# Fitting an antibody to a bacterial ASCH domain

The surface in question belongs to a bacterial ASCH domain-containing protein. It consists mostly of strands, with neighbouring loops and a little helix, and mixes charged and hydrophobic side chains. The binder is an antibody Fv.

Target sequence: MPQFNFKKQFAPAVESGKKRQTIRAKRKDGRNPHVGDTLYLFVGLRTKGCRRLGEAICKEVHQITIDYTGINVDGEWLLTVAKNELARADGFNDYYEMKDFFRKEHGLPFEGLLYKW

Starting antibody: VH: QVQLQESGPGLVKPSETLSLTCTVSGGSISGGNLYWGWIRQPPGKGLEWIGSINYSGSTKYNPSLKSRVTISVDTSKNQFSLKMNSMTAADTAVYYCARTLEYVKSYLSKTKSLLILYWGQGTLVTVSS VL: QSALTQPPSVSGAPGQRVAISCTGSSAYIGDGNDVHWYQQLPRTAPKLLIYGNKLRRSGVPDRFSGSQSGTSASLVITGLQPEDEADYFCQSTDSSSKIAVFGTGTKVTVL

The predicted pose of the binder on its target:
Amino acid sequence: MPQFNFKKQFAPAVESGKKRQTIRAKRKDGRNPHVGDTLYLFVGLRTKGCRRLGEAICKEVHQITIDYTGINVDGEWLLTVAKNELARADGFNDYYEMKDFFRKEHGLPFEGLLYKW
Amino acid sequence: QVQLQESGPGLVKPSETLSLTCTVSGGSISGGNLYWGWIRQPPGKGLEWIGSINYSGSTKYNPSLKSRVTISVDTSKNQFSLKMNSMTAADTAVYYCARTLEYVKSYLSKTKSLLILYWGQGTLVTVSS
Amino acid sequence: QSALTQPPSVSGAPGQRVAISCTGSSAYIGDGNDVHWYQQLPRTAPKLLIYGNKLRRSGVPDRFSGSQSGTSASLVITGLQPEDEADYFCQSTDSSSKIAVFGTGTKVTVL
């Protein structure tokens, strides 16, 4: 049962449906969500403040790499407009804000999966 | 678990209109990114897509049938329906309703793929005088 | 004239391997045009078996596997069982009309 926990800063956009994607590291057990799976969305997961934000059917799963030079999705490097569109869809103002967030939280290069619903 | 059940007449006279309803249980038709479809299968033959509709009324029809087909949705009854005009003997088939998902695999090209998640049991419609 | 062609029939003894091909043009198989497979047991509705070229639906035995290369897809059944006797259909999407397109169907017979 795929559960995605969101930082509080993203919870309003996820709950309202403005944010319909997330970028996650691959699971160590290899049991990553697939297209067609129901995704369960939370804030404060495994805390007393846990709240369900919603659920949705997964409609896209893509390989993604974020490094200092850019974003690679499914083996292709994104051009400037596409990088900023992806970043805004993920809840950031632009690509540089998103890159800084991932550098700080995970380190670069970051390799993982982009889910959309 | 989502279940789909077709209902409607099993016999239709030539030139008349087929009217079928699909009742959805175990889930809401009003949800998300899903489409609700109709597929048919002449006895002993292959499958043919008829068309689909989402909860907001957006439709996609098989071009070869589009002139005769109307699909509608009633979210208050959790149902969607098929009407097919000018029926002939060639339209004799088992008719299935379905829950489907439209998704994108290629991030850049945005090529869409349609997946049929659940099928109804099917109802035989015979066109005969 | 189907856009997706399958052999009309294949057969095997219990325990054997059978393969079902699904071939089409680049308009139907490749680059985001995933192939799905449905099993139709006698006098029943089709049921989703394999989706996204190779992913098994929950509850489908691992003796069923799917693959895609170029403009062709394949469904393989290993360790063939009597209950696998059914019709099998591949399905993709016509990107121009945005509708489902089904293969011609393959009858699997267990000897």

Nothing here is measured in a laboratory: every structure and outcome is a computed prediction. Residues are numbered sequentially along each chain. Each mutant is built on and compared with the baseline, the best design so far. The starting antibody has no reliably modelled position on the target.

## 1. Heavy-chain K105S

Problem: Is heavy-chain K105S, in CDR-H3, predicted to improve on the baseline?

Solution: No, it is a step backward. Serine removes a long, positive side chain, but neither version docks convincingly, so no contact explains the loss.

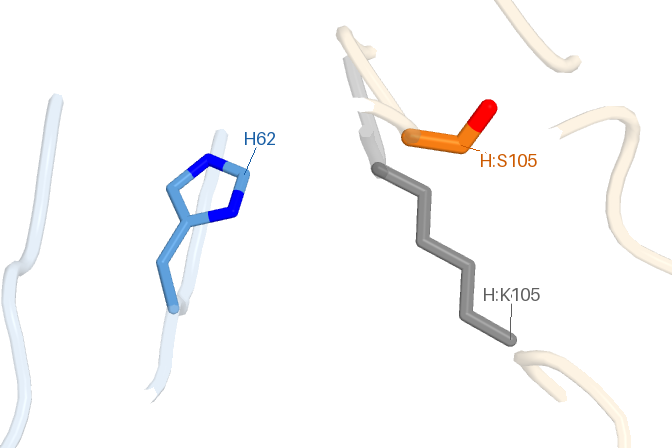
Heavy-chain K105S with target H62, showing the old side chain in gray, the new in orange and the target's residues in blue. The close-ups each come from a single predicted structure, whose polar contacts are dashed; the text goes by what most predictions agree on, which may be fewer bonds.

## 2. Heavy-chain L101F+V104L+S106D

Problem: How does heavy-chain L101F+V104L+S106D stack up against the baseline on predicted binding?

Solution: Behind it. CDR-H3 gains two larger hydrophobic side chains and a negative charge, yet its placement stays uncertain.

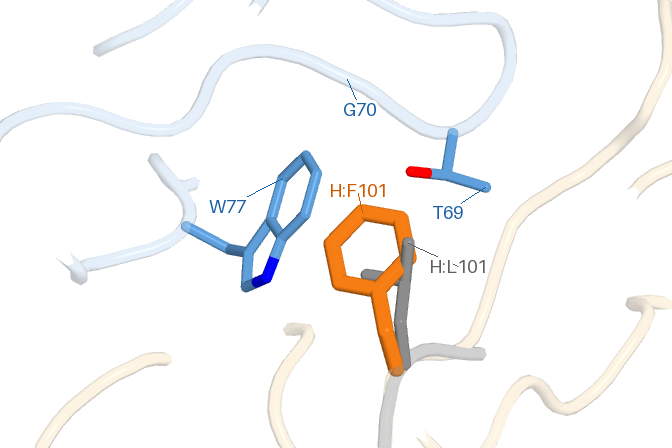
Heavy-chain L101F with target T69, G70 and W77, the old binder overlaid on the new pose.

## 3. Heavy-chain L101Y+L108R and light-chain L55Y

Problem: Which way does predicted affinity move with heavy-chain L101Y+L108R and light-chain L55Y?

Solution: Downward. Three leucines in CDR-H3 and CDR-L2 become larger, more polar residues. With no dependable interface, we cannot say which hurts.

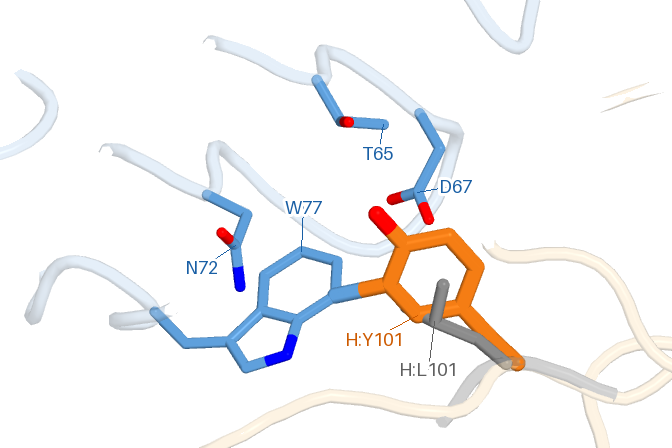
Heavy-chain L101Y with target T65, D67, N72 and W77, the old binder overlaid on the new pose.

## 4. Heavy-chain L101Q+S106V and light-chain Y51D

Problem: Should we expect heavy-chain L101Q+S106V with light-chain Y51D to improve binding?

Solution: No, the prediction worsens. One CDR-H3 position turns polar, another hydrophobic, and a framework ring becomes an acid. The docking remains too uncertain to interpret.

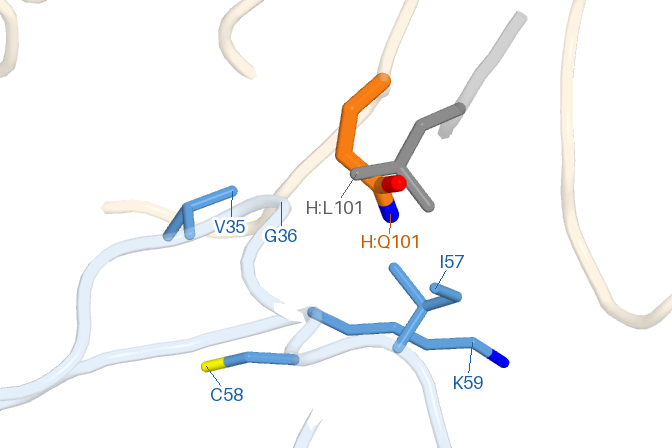
Heavy-chain L101Q with target V35, G36, I57, C58 and K59.

## 5. Heavy-chain Y107R

Problem: Where does heavy-chain Y107R stand against the baseline on modelled binding?

Solution: Behind it. A flexible, positive side chain replaces a CDR-H3 ring, and again there are no trustworthy contacts to compare.

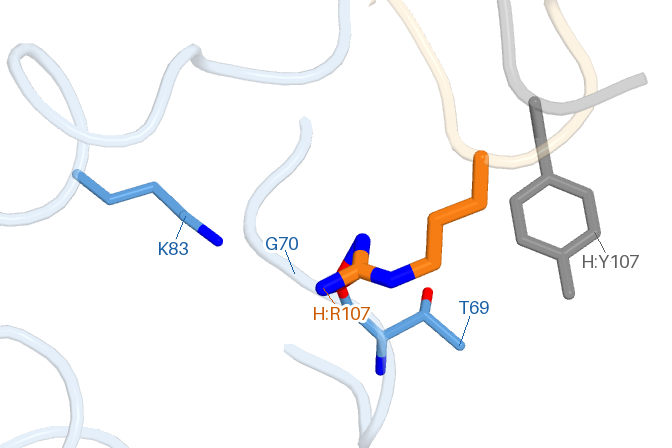
Heavy-chain Y107R with target T69, G70 and K83, the old binder overlaid on the new pose.

## 6. Heavy-chain Y103W+Y107H+L108N

Problem: In which direction does heavy-chain Y103W+Y107H+L108N take the computed affinity?

Solution: Downward. One CDR-H3 ring grows, another shrinks and a leucine becomes polar. The antibody finds no settled position that could tell us why.

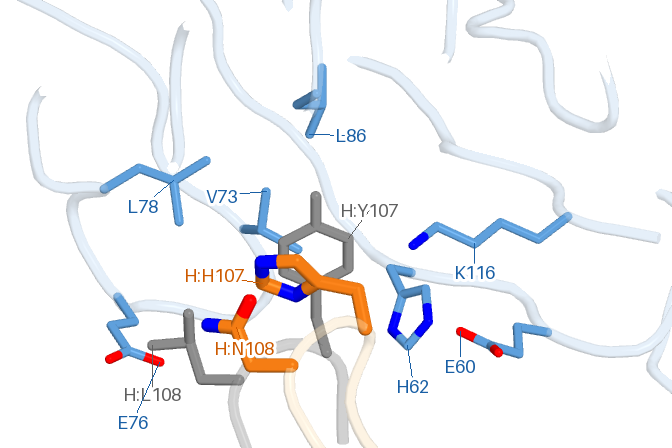
Heavy-chain Y107H+L108N with target E60, H62, V73, E76, L78, L86 and K116.

## 7. Heavy-chain L101D+Y103V+V104G+S106W

Problem: Is heavy-chain L101D+Y103V+V104G+S106W predicted to beat the baseline?

Solution: No, it loses ground. Charge, bulk and backbone flexibility change together in CDR-H3, and without a credible complex the cause stays open.

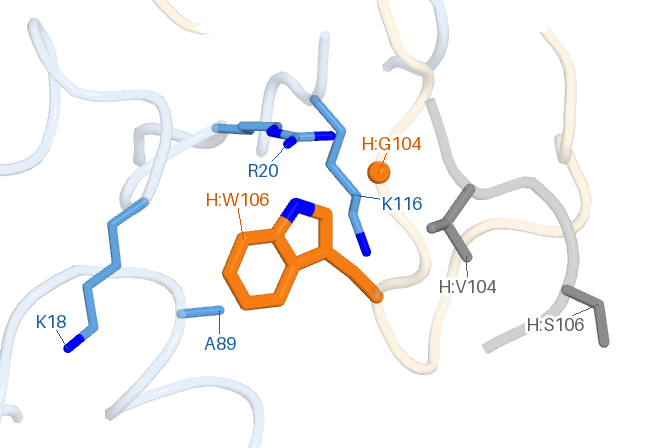
Heavy-chain S106W+V104G with target K18, R20, A89 and K116, the old binder overlaid on the new pose.

## 8. Heavy-chain L108F

Problem: How does heavy-chain L108F compare with the baseline on predicted binding?

Solution: It comes out ahead and becomes the baseline. Where the leucine version has no reliable placement, this CDR-H3 phenylalanine rests against target V73, E76 and L78. Its flat ring plausibly covers the two hydrophobic residues and the glutamate's carbon stem well enough to settle the loop.

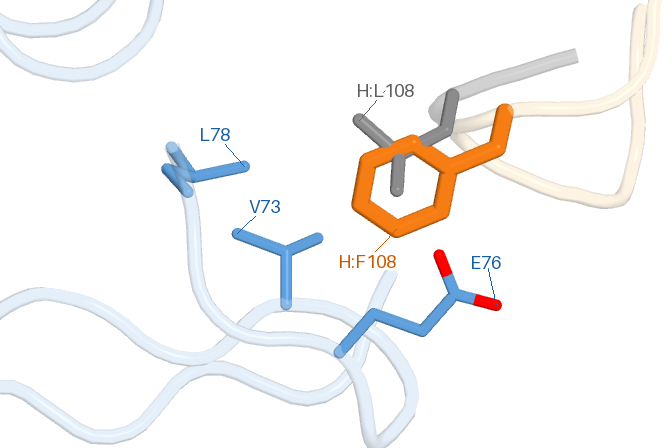
Heavy-chain L108F with target V73, E76 and L78.

## 9. Heavy-chain K105Q+F108Y and light-chain Y51A

Problem: Which way does expected affinity go with heavy-chain K105Q+F108Y and light-chain Y51A?

Solution: Sharply downward. In the baseline, heavy-chain K105 grazes target H62 and D74, heavy-chain F108 covers its patch, and light-chain Y51 hydrogen-bonds to the backbone of target V35. The mutant no longer docks reliably. Alanine cannot make that side-chain bond, and a hydroxyl may suit the patch poorly, but no substitution is isolated.

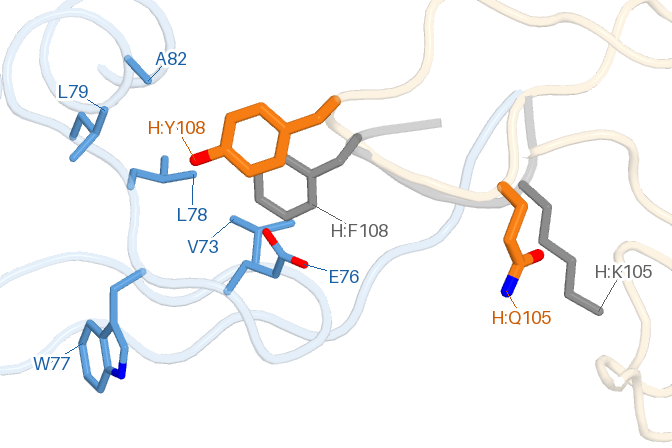
Heavy-chain F108Y+K105Q with target V73, E76, W77, L78, L79 and A82.

## 10. Heavy-chain N33D

Problem: Is heavy-chain N33D, in CDR-H1, predicted to be an improvement?

Solution: Yes, and it is carried forward. The asparagine hydrogen-bonds to the backbone of target I57 and leans on target K59. Aspartate, similar in shape but negative, gives up that bond and forms a salt bridge with K59. The charge pairing apparently outweighs the loss.

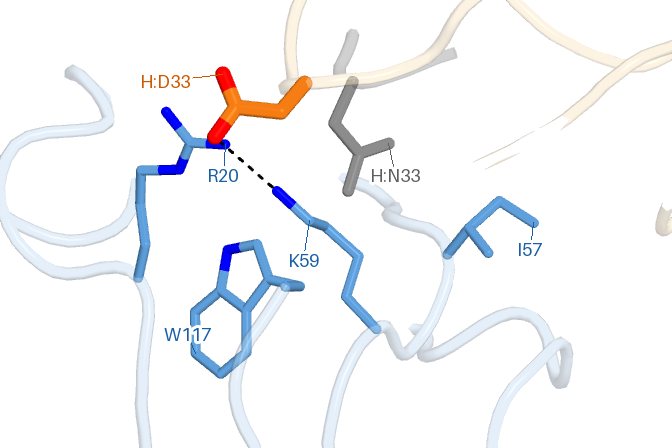
Heavy-chain N33D with target R20, I57, K59 and W117.

## 11. Heavy-chain Y107R

Problem: How does heavy-chain Y107R stack up on predicted binding against the present baseline?

Solution: Far behind it. The tyrosine lies against target H62, V73, L78, L86 and L114, while its backbone hydrogen-bonds to target H62 and D74. With arginine, reliable docking disappears. We can infer that this largely hydrophobic site suits a ring better than a flexible, charged chain.

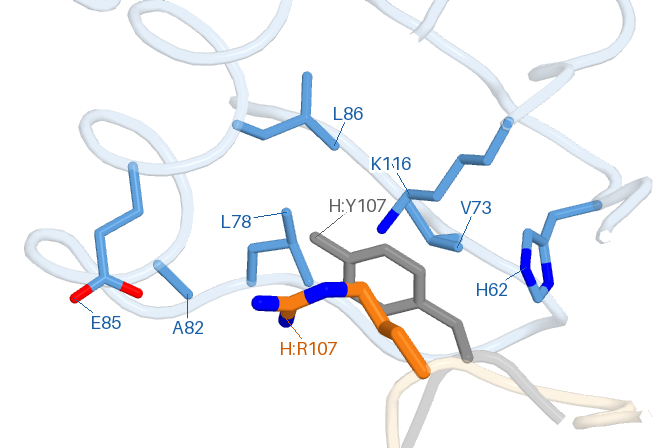
Heavy-chain Y107R with target H62, V73, L78, A82, E85, L86 and K116.

## 12. Heavy-chain G31N

Problem: Where does modelled affinity go with heavy-chain G31N, in CDR-H1?

Solution: It stays about where it is, and the baseline is kept. Glycine makes no lasting contact, and asparagine only brushes target I57. Light-chain Y51 gains a hydrogen bond to target H34, but heavy-chain Y107 loses its backbone bond to target H62, and light-chain S58 loses bonds to target H34 and D37. These shifts may roughly cancel.

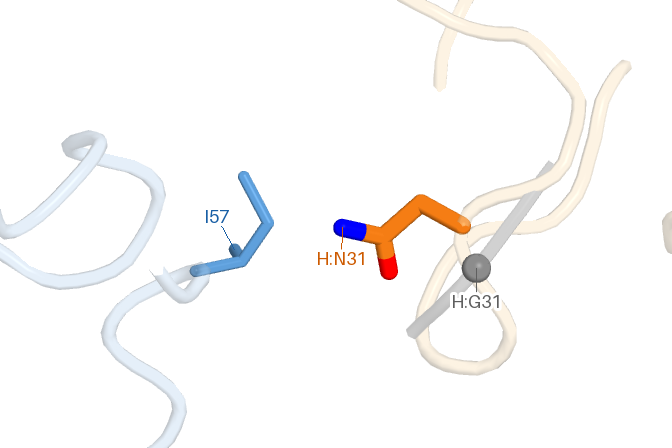
Heavy-chain G31N with target I57, the old binder overlaid on the new pose.

## 13. Heavy-chain Y55H

Problem: Is heavy-chain Y55H, in CDR-H2, expected to improve on the baseline?

Solution: No, they are roughly equal, so tyrosine stays. Neither ring consistently reaches the target, which probably explains the indifference.

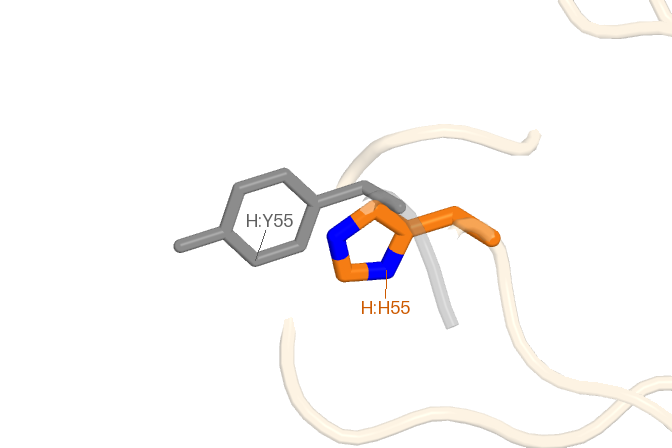
Heavy-chain Y55H, with no target residue near enough to be drawn.

## 14. Heavy-chain G31N+E102Y+V104K

Problem: How does heavy-chain G31N+E102Y+V104K fare against the baseline on computed binding?

Solution: It moves ahead, and all three substitutions are kept. In CDR-H3, V104 only skims target E60 and H62, whereas lysine lies against E60. The charges are complementary, though no salt bridge is modelled. Heavy-chain N31 brushes target I57, and position 102 makes no lasting contact as either residue.

Elsewhere, heavy-chain L101 takes over from heavy-chain R99 against target I57, light-chain Y51 replaces light-chain S58 in bonding to target H34, and heavy-chain F108 leaves target V73. Since G31N alone changes little, the CDR-H3 pair probably contributes, but we cannot divide the credit.

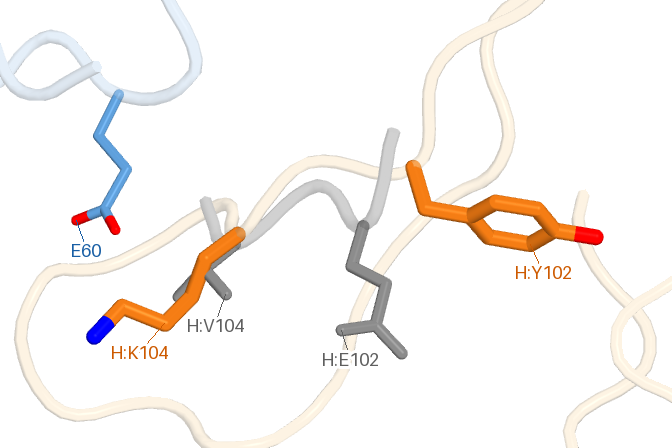
Heavy-chain V104K+E102Y with target E60.

## 15. Heavy-chain T100A+L117N and light-chain D34A+I99L

Problem: Which way does predicted affinity move with heavy-chain T100A+L117N and light-chain D34A+I99L?

Solution: Upward, and all four join the baseline. In CDR-H3, L117 merely rests on target G36, while asparagine hydrogen-bonds to its backbone. Heavy-chain R99 gains a bond to that backbone too, and heavy-chain L101 shifts from target I57 to G36. The other substitutions, in CDR-H3, CDR-L1 and CDR-L3, lack persistent contacts before and after. Glycine leaves its backbone accessible, so polar partners plausibly help, although L117N is not tested alone.

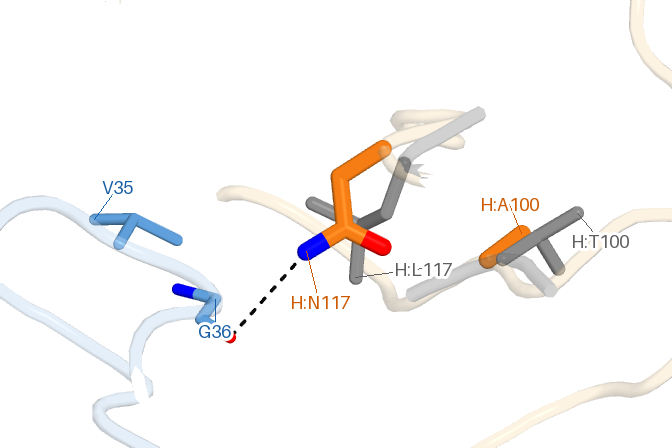
Heavy-chain L117N+T100A with target V35 and G36.

## 16. Heavy-chain S106L+Y107T+F108W and light-chain Y51N

Problem: Is heavy-chain S106L+Y107T+F108W with light-chain Y51N predicted to be an improvement?

Solution: No, it is a large step backward. Heavy-chain T107 hydrogen-bonds to target E60 and K116 and still meets H62, but loses tyrosine's backbone bonds and its contacts with V73, L86 and L114. Heavy-chain W108 keeps target L78 and exchanges E76 for V73. Heavy-chain position 106, which grazed target H62 and D74, now grazes only H62.

Light-chain N51 loses tyrosine's hold on target H34 and V35, which light-chain R57 now contacts. The new bonds seem a poor trade for two tyrosines, though the four effects cannot be separated.

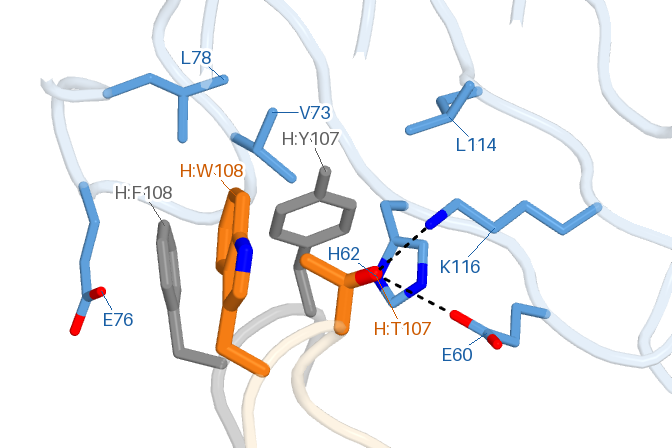
Heavy-chain Y107T+F108W with target E60, H62, V73, E76, L78, L114 and K116.

## What the predictions favor

The best design is mutant 15, predicted to bind far better than the start and through a confidently modelled interface. It carries heavy-chain G31N+N33D+T100A+E102Y+V104K+L108F+L117N and light-chain D34A+I99L.

Final antibody: VH: QVQLQESGPGLVKPSETLSLTCTVSGGSISNGDLYWGWIRQPPGKGLEWIGSINYSGSTKYNPSLKSRVTISVDTSKNQFSLKMNSMTAADTAVYYCARALYYKKSYFSKTKSLLINYWGQGTLVTVSS VL: QSALTQPPSVSGAPGQRVAISCTGSSAYIGDGNAVHWYQQLPRTAPKLLIYGNKLRRSGVPDRFSGSQSGTSASLVITGLQPEDEADYFCQSTDSSSKLAVFGTGTKVTVL

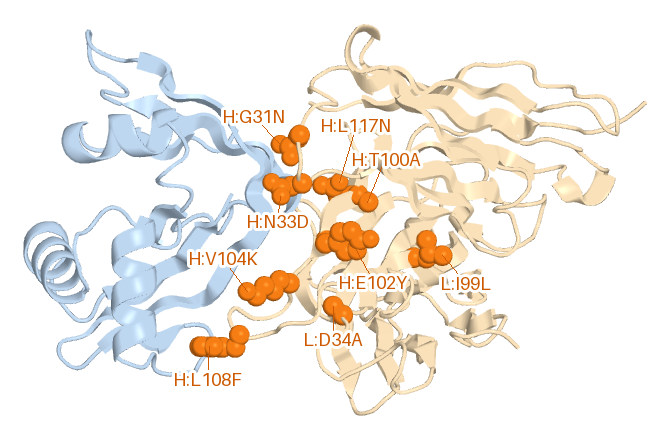
The whole final complex, with the target in pale blue, the binder in pale orange and side chains differing from the start as orange spheres.

The predictions favor two neighbouring rings in the heavy chain: tyrosine at 107, against target H62, V73, L86 and L114, and phenylalanine at 108, against target E76 and L78. They also favor aspartate at heavy-chain 33, paired with target K59. Single substitutions support each choice.

With less direct evidence, they favor hydrogen-bonding side chains, heavy-chain R99 and N117, at the backbone of target G36. Heavy-chain L34, L101 and Y103 cover target I57, G36 and V35 respectively, and light-chain Y51 both bonds to target H34 and lies against H34 and V35.

Above all, they argue against arginine at heavy-chain 107. Smaller residues there, replacements for heavy-chain F108 and loss of light-chain Y51 also call for caution, although those appear only in combinations that fare worse.